How does a binder hold a surface where greasy side chains, exposed backbone and charges of both signs lie close together? That is the problem posed by this site on a bacterial reductive dehalogenase subunit A, and the binder here is a nanobody. All structures and binding effects below are inferred by computation, not observed.

Target sequence: MTVTRFQDFPLADRDREWDGDSAEQRVRKWAGAEDEPNAAYRDAHVWYDGEKPENFTSYKLLFADVIGGELKAVPRAVMAAGNVMQGGRGGVDLPPGDIDRVKNHLARYYQKMGETAPWDR

Starting nanobody: DVQLVESGGGLVQAGGSLRVSCAASGRTFSIYYMGWFRQAPGKEREFVAAIHSQFRLTYYADSVKGRFTISRDSAKNTVYLQMNSLKPEDTAVYYCAASKSGYSSSVGEESGYNYWGQGTQVTVSS

Modelled complex:
């Protein structure tokens, strides 16, 4: 059970489109993680399974992309993840003890965007 | 405008394994969840598993947790259900479904899904 540490990455433009598959590929290459996950790859996700850190499928809720050679939190990704977490407390396949911590991590990016997370309104 | 085609069903002995696949085509860019439901004869269709297209979040019915694994191949727009430790009560027609809803609270309900495949038969013999 492991929620990643908040790294306060710079925000991408609010209007930047979010495509999680393309973003994952860019983050994987940027982190030097093409053969296996590493700390830089992990930090771009809100949650990872600390029991199986060597598996790419252990890393969930990617929220960042590589833009201009820099890792940036993508506002649309943060809001999409927030929508998923808003309804998913008992149904999401994450440890129940991590749900509030995931929400708190996302809420910090909401605050950085000048927004309030859906569950804090 | 989205077509779902299931494959991989068949007959398997209890305790065995089987993988079913669902390929999505058409206007797939707005699909947030893909998943599986199943319907045994004389029973209502029930939720089995689902996966989020962008966040790797998975969802399982309690009856299949630990035995079934859902995964996604984004390059092929295909979702797989790996079914291990199969039991006769897993016998059913397995339907692939896709949802345009971004909220997880509807992921376990038929009404949360917009597109459905034709189904593939899985039969587990004792």
């Amino acid at each position: 059970m492991t929620v990643t540490r908040f790294q306060d990455f710079p925000l991408a433009d609010r209007d930047r489109e979010w495509d999680g598959d393309s973003a994952e590929q860019r983050v994987r290459k940027w982190a030097g993680a093409e053969d296996e996950p590493n700390a830089a790859y992990r930090d771009a996700h809100v949650w990872y399974d600390g029991e199986k850190p060597e598996n790419f499928t252990s890393y969930k809720l990617l929220f960042a992309d590589v833009i201009g050679g820099e890792l940036k939190a993508v506002p649309r990704a943060v809001m999409a993840a927030g929508n998923v977490m808003q309804g998913g407390r008992g149904g999401v396949d994450l440890p129940p003890g991590d749900i509030d911590r995931v929400k708190n991590h996302l809420a910090r990016y909401y605050q950085k965007m000048g927004e309030t997370a859906p569950w804090d309104r | 405008d989205v077509q779902l085609v299931e494959s991989g069903g068949g007959l398997v002995q209890a305790g065995g394994s089987l993988r079913v696949s669902c390929a999505a085509s058409g206007r797939t860019f707005s699909i947030y969840y893909m998943g599986w439901f199943r319907q045994a004869p004389g029973k209502e269709r029930e939720f089995v598993a689902a996966i989020h297209s962008q966040f790797r979040l998975t969802y399982y019915a309690d009856s299949v947790k630990g035995r079934f694994t859902i995964s996604r191949d984004s390059a092929k727009n295909t979702v797989y259900l790996q079914m291990n430790s199969l039991k006769p009560e897993d016998t059913a027609v397995y339907y692939c479904a896709a949802s345009k809803s971004g909220y997880s609270s509807s992921v376990g309900e038929e009404s949360g899904y917009n597109y459905w495949g034709q189904g593939t038969q899985v039969t587990v013999s004792s």

Residues are numbered sequentially along each chain, not by an antibody scheme. Each trial mutates the incumbent, the best nanobody so far.

## Trial 1: Position 57

Does Leu57Lys make the nanobody a weaker binder? Yes, it is predicted to be far weaker. Leu57, in CDR2, nestles against the target's Lys60, Leu61, Val84, Val92 and Leu94. The lysine variant has no reliable placement, probably because a charge suits this largely oily patch poorly.

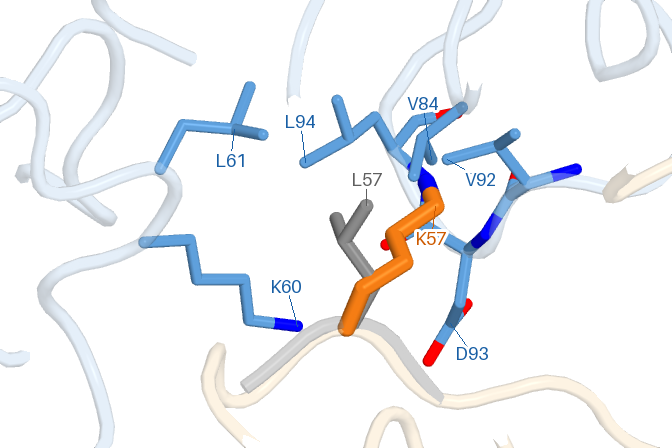
Leu57Lys overlaid on the earlier pose near the target's Leu61, Val92 and Leu94, with the old side chain gray, the new one orange and target residues blue. Only one of the repeated predictions is pictured each time, with dashes for its possible hydrogen bonds; some don't hold up in repeat predictions, and the text doesn't count them.

## Trial 2: Positions 56, 59 and 102

Do Arg56Trp, Tyr59Thr and Gly102Ile leave affinity intact? No, predicted affinity drops. In CDR2, Arg56 forms a salt bridge with the target's Glu24 and hydrogen-bonds to its Tyr41 and the backbone of its Phe56 and Tyr59. Tryptophan keeps only a contact with target Thr57. The binder's Thr59 trades packing against Gly91 and Val92 for a hydrogen bond to Gly91's backbone, while Ile102 in CDR3 reaches target Ala80. The pose also moves, so blame cannot be apportioned.

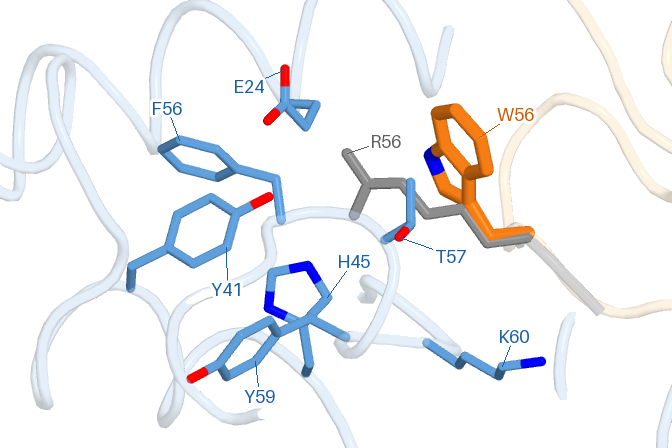
Arg56Trp near the target's Glu24, Tyr41 and Thr57.

## Trial 3: Positions 53, 55 and 57

Would Ser53Thr, Phe55Gly and Leu57Phe disrupt binding? Yes, severely, in the prediction. Of these CDR2 residues, Ser53 only grazes target Asp21, but Phe55 lies against the target's Leu61, Ala80, Ala81 and Val84. Losing that ring while enlarging residue 57 could explain why no dependable pose emerges, though neither mutation is isolated.

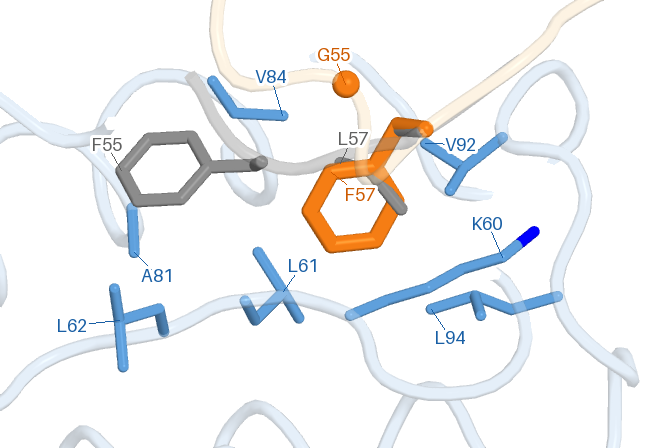
Leu57Phe and Phe55Gly overlaid on the earlier pose near the target's Leu61, Ala81 and Val84.

## Trial 4: Position 56

Is Arg56Leu an upgrade? Yes, a predicted upgrade, and it joins the incumbent. Leucine gives up arginine's salt bridge and hydrogen bonds, making a backbone hydrogen bond to target Lys60 instead. Binder Thr58 also loses a hydrogen bond to target Asp93. Arginine sits near the target's like-charged Arg28, so relief of repulsion may offset these losses.

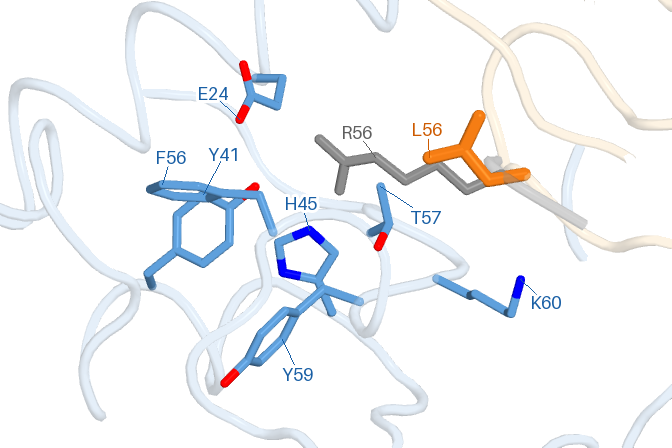
Arg56Leu near the target's Glu24, Tyr41 and Lys60.

## Trial 5: Position 33

Is Tyr33Phe an improvement or a regression? A computed improvement, and it is carried forward. Either ring in CDR1 only brushes target Val84, but binder His52 now rests against that valine. Removing the hydroxyl may let this nonpolar corner close more snugly.

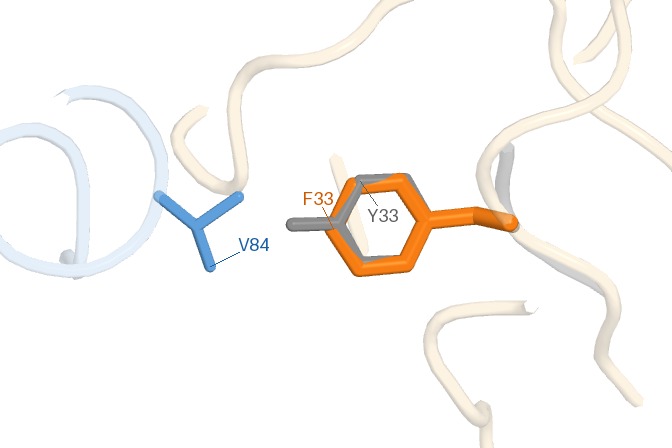
Tyr33Phe beside the target's Val84.

## Trial 6: Position 55

What does Phe55Trp do to affinity? It sharply reduces predicted affinity, leaving no trustworthy pose. Phe55 fits among the target's Trp18, Leu61, Ala80, Ala81 and Val84, and its backbone hydrogen-bonds to that of Leu61. The larger indole probably overfills this space.

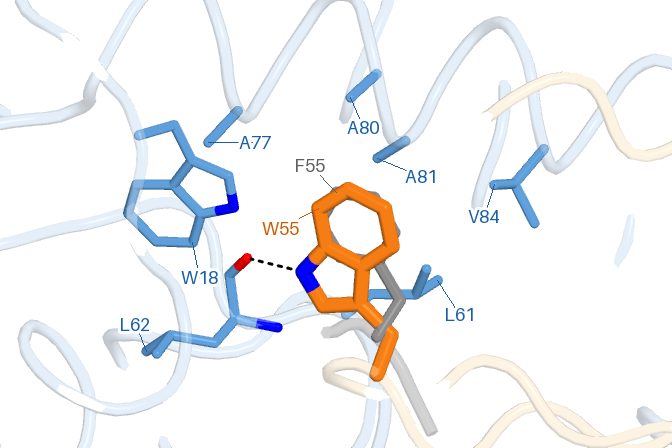
Phe55Trp among the target's Trp18, Leu61, Ala80 and Val84.

## Trial 7: Positions 52, 57 and 102

Do His52Val, Leu57Asp and Gly102Leu make a weaker binder? Yes, the modelled binder is much weaker and cannot be placed with confidence. The mutations alter His52's contact with target Val84, add bulk where Gly102 skims it, and put a charge in Leu57's oily seat. The aspartate is a plausible culprit, given the lysine result, but it is not tested alone.

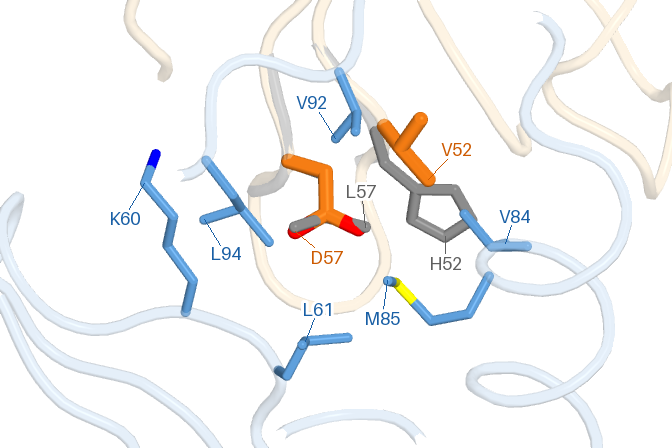
Leu57Asp and His52Val overlaid on the earlier pose near the target's Leu61, Val84 and Leu94.

## Trial 8: Position 58

Does Thr58Trp leave affinity intact? No, computed affinity falls steeply, and the pose becomes uncertain. Thr58 in CDR2 pairs backbone to backbone with target Asp93. Tryptophan could make the same bond in principle, so its bulk may be what prevents the close approach.

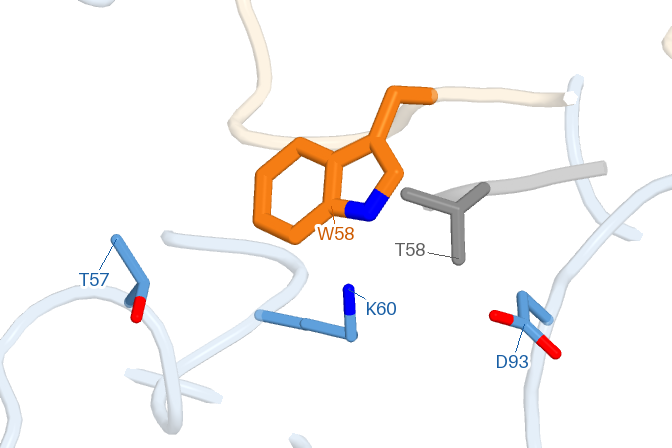
Thr58Trp near the target's Thr57, Lys60 and Asp93.

## Trial 9: Position 59

Would Tyr59Asp disrupt binding? Yes, predicted binding is badly disrupted, with no settled pose. The binder's Tyr59 lies against the target's Gly91 and Val92. A short, charged aspartate presumably cannot cover that loop as a flat ring does.

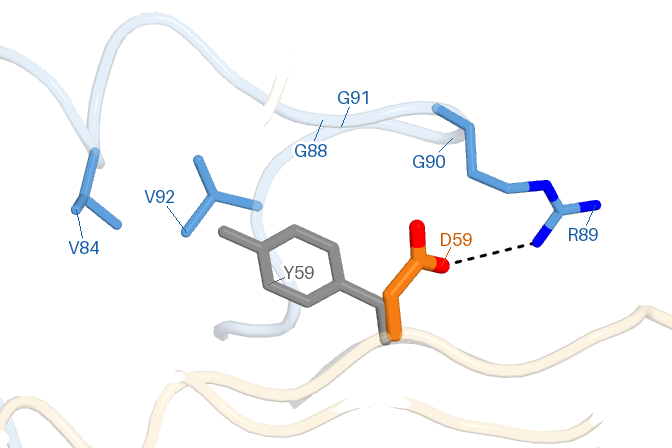
Tyr59Asp beside the target's Gly91 and Val92.

## Trial 10: Position 52

Is His52Tyr an upgrade? No, a large predicted downgrade. The longer ring keeps the contact with target Val84 and adds Ala80, but the nanobody shifts. Its Ser104, in CDR3, loses hydrogen bonds to the backbone of the target's Val84, Gly87 and Gly88. A local gain seems to cost more elsewhere.

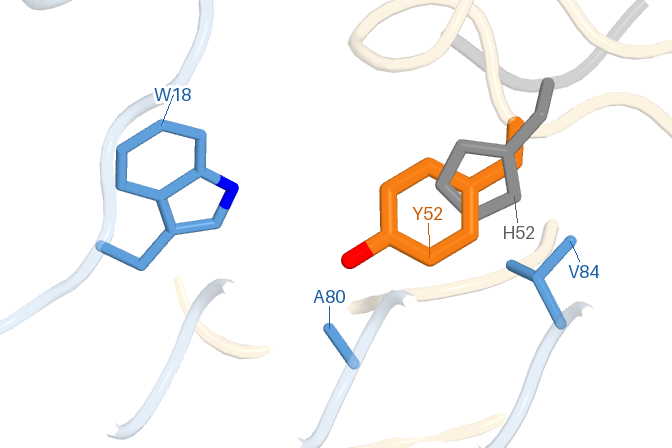
His52Tyr near the target's Trp18, Ala80 and Val84.

## Trial 11: Position 104

Is Ser104Tyr an improvement or a regression? A predicted regression. Tyrosine leans on the target's Val84, Gly87 and Gly88 instead of hydrogen-bonding to their backbone as serine does. This exposed backbone appears to prefer a small polar partner.

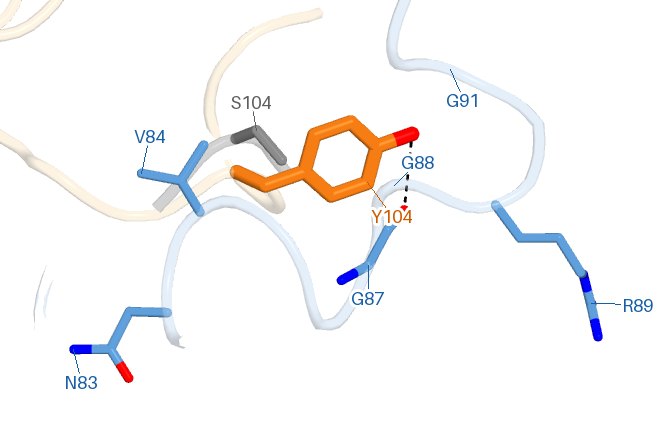
Ser104Tyr beside the target's Val84, Gly87 and Gly88.

## Trial 12: Positions 55, 59 and 104

What do Phe55Leu, Tyr59Asp and Ser104Asn do to affinity? They greatly reduce it in the model, and no credible pose remains. The rings facing the target's Leu61 and Val92 are gone, as is the hydroxyl near its Gly87. Tyr59Asp is highly damaging alone, so little can be learned about its companions.

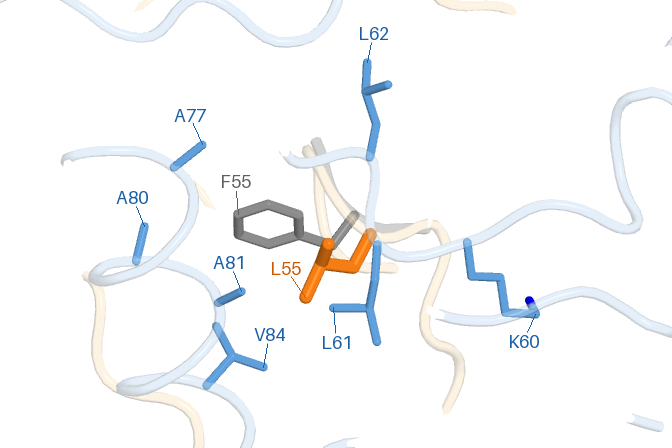
Phe55Leu overlaid on the earlier pose near the target's Leu61, Ala80 and Val84.

## Trial 13: Position 56

Does Leu56Trp make a weaker binder? Yes, weaker by prediction. Tryptophan keeps the backbone bond to target Lys60 and adds contact with target Thr57, and binder Thr58 regains its hydrogen bond to Asp93. However, binder Phe55 loses touch with target Trp18, suggesting that the bulky ring unsettles its neighbor.

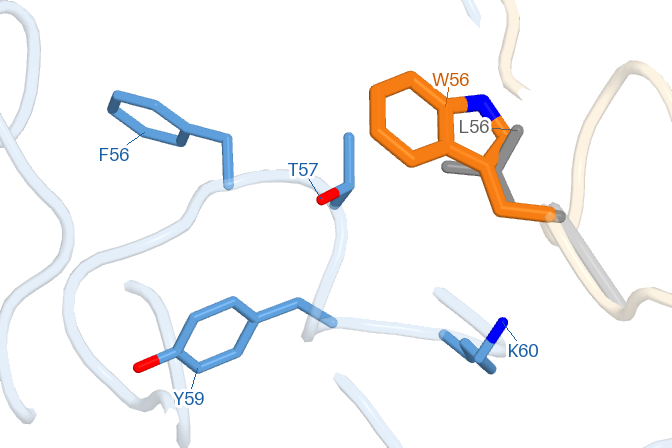
Leu56Trp near the target's Thr57 and Lys60.

## Trial 14: Positions 54, 57 and 105

Do Gln54Lys, Leu57Met and Ser105Asp leave affinity intact? No, predicted affinity plunges. Lys54 in CDR2 exchanges contacts with the target's Trp18 and Gly20 for a salt bridge to Asp21, and Met57 retains leucine's partners. In CDR3, Asp105 loses the backbone bond to target Gly87, and Ser104 its bond to Gly88. Binder Thr58 and Tyr59 gain hydrogen bonds, though the latter leaves Gly91. A looser hold on the glycine-rich stretch may matter, but no single cause is isolated.

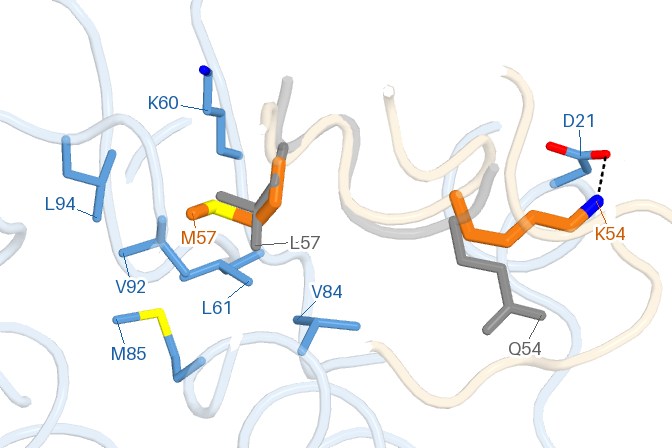
Leu57Met and Gln54Lys near the target's Asp21, Leu61 and Val92.

## Trial 15: Position 112

Would Gly112Phe disrupt binding? No, modelled binding looks about the same, and the incumbent stays. Neither residue at this CDR3 position touches the target consistently. Binder Ser104 loses its bond to target Gly88 at no evident cost.

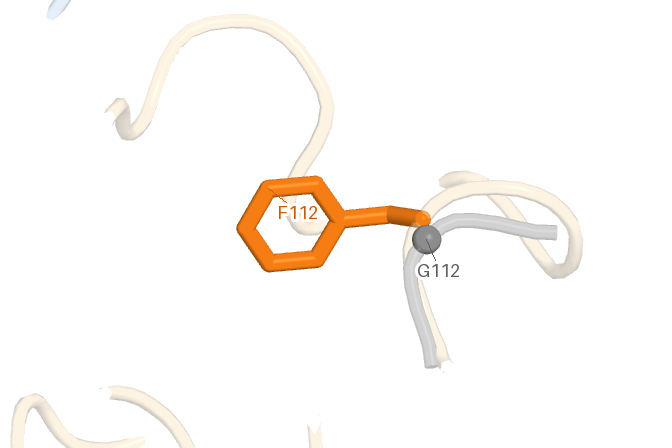
Gly112Phe, with no target residue close enough to draw.

## Trial 16: Position 54

Is Gln54Trp an upgrade? Yes, a computed upgrade, and it is kept. Glutamine hydrogen-bonds to target Trp18 and touches Gly20. Tryptophan spreads across Trp18, Asp19 and Gly20 and hydrogen-bonds to Asp19. Its broad face probably covers this stretch better while still offering a polar group.

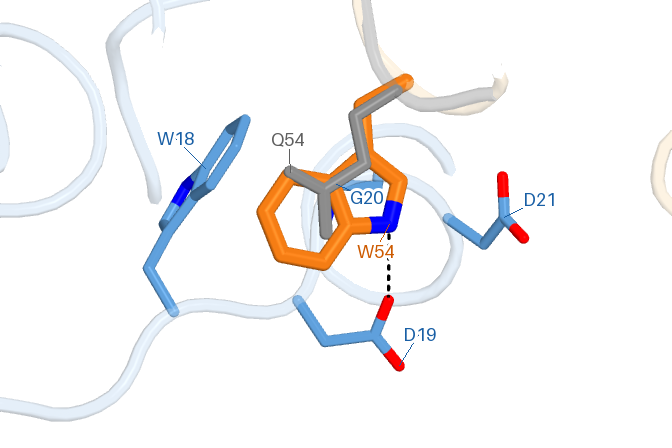
Gln54Trp against the target's Trp18, Asp19 and Gly20.

## Trial 17: Positions 53, 56 and 102

Are Ser53Asn, Leu56Arg and Gly102Arg together an improvement or a regression? A predicted improvement, and all are adopted. Arg56 recovers its salt bridge to target Glu24 and its hydrogen bonds, although Arg28 is still close. Asn53 only grazes target Asp21, and Arg102 skims Asn83 and Val84. Leucine beats arginine in an earlier background, so the gain cannot simply be credited to position 56.

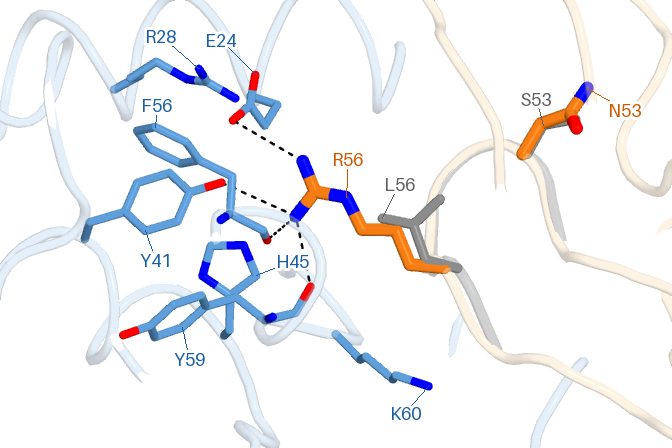
Leu56Arg and Ser53Asn near the target's Glu24, Arg28 and Tyr41.

## What the target wants

The best design overall carries Tyr33Phe, Ser53Asn, Gln54Trp and Gly102Arg, with position 56 back to arginine. It is predicted to bind far better than the starting nanobody, through a confidently modelled interface.

Final nanobody: DVQLVESGGGLVQAGGSLRVSCAASGRTFSIYFMGWFRQAPGKEREFVAAIHNWFRLTYYADSVKGRFTISRDSAKNTVYLQMNSLKPEDTAVYYCAASKSRYSSSVGEESGYNYWGQGTQVTVSS

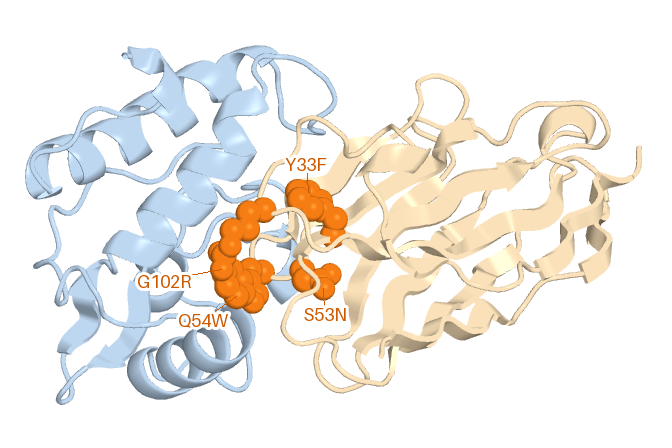
The final complex, with the target pale blue, the binder pale orange and side chains that differ from the start as orange spheres.

The predictions favor an interface carried by the binder's CDR2. Phe55 and Leu57 supply closely fitted nonpolar side chains around the target's Leu61 and Val84, with Phe33 and His52 also meeting that valine. Binder Trp54 covers the target's Trp18 to Gly20, Thr58 pairs with its Asp93 backbone, and binder Tyr59 lays a ring against its Gly91 and Val92. Position 56 accepts leucine or arginine, depending on context, while a small hydrogen-bonding serine suits 104. In the framework, Arg72 keeps a salt bridge to target Asp21, untested by mutation.

The predictions disfavor charge at binder positions 57 and 59, tryptophan at 55, 56 and 58, and tyrosine at 52 and 104. Added bulk pays at 54, but elsewhere a new contact often fails to make up for the fit it disturbs.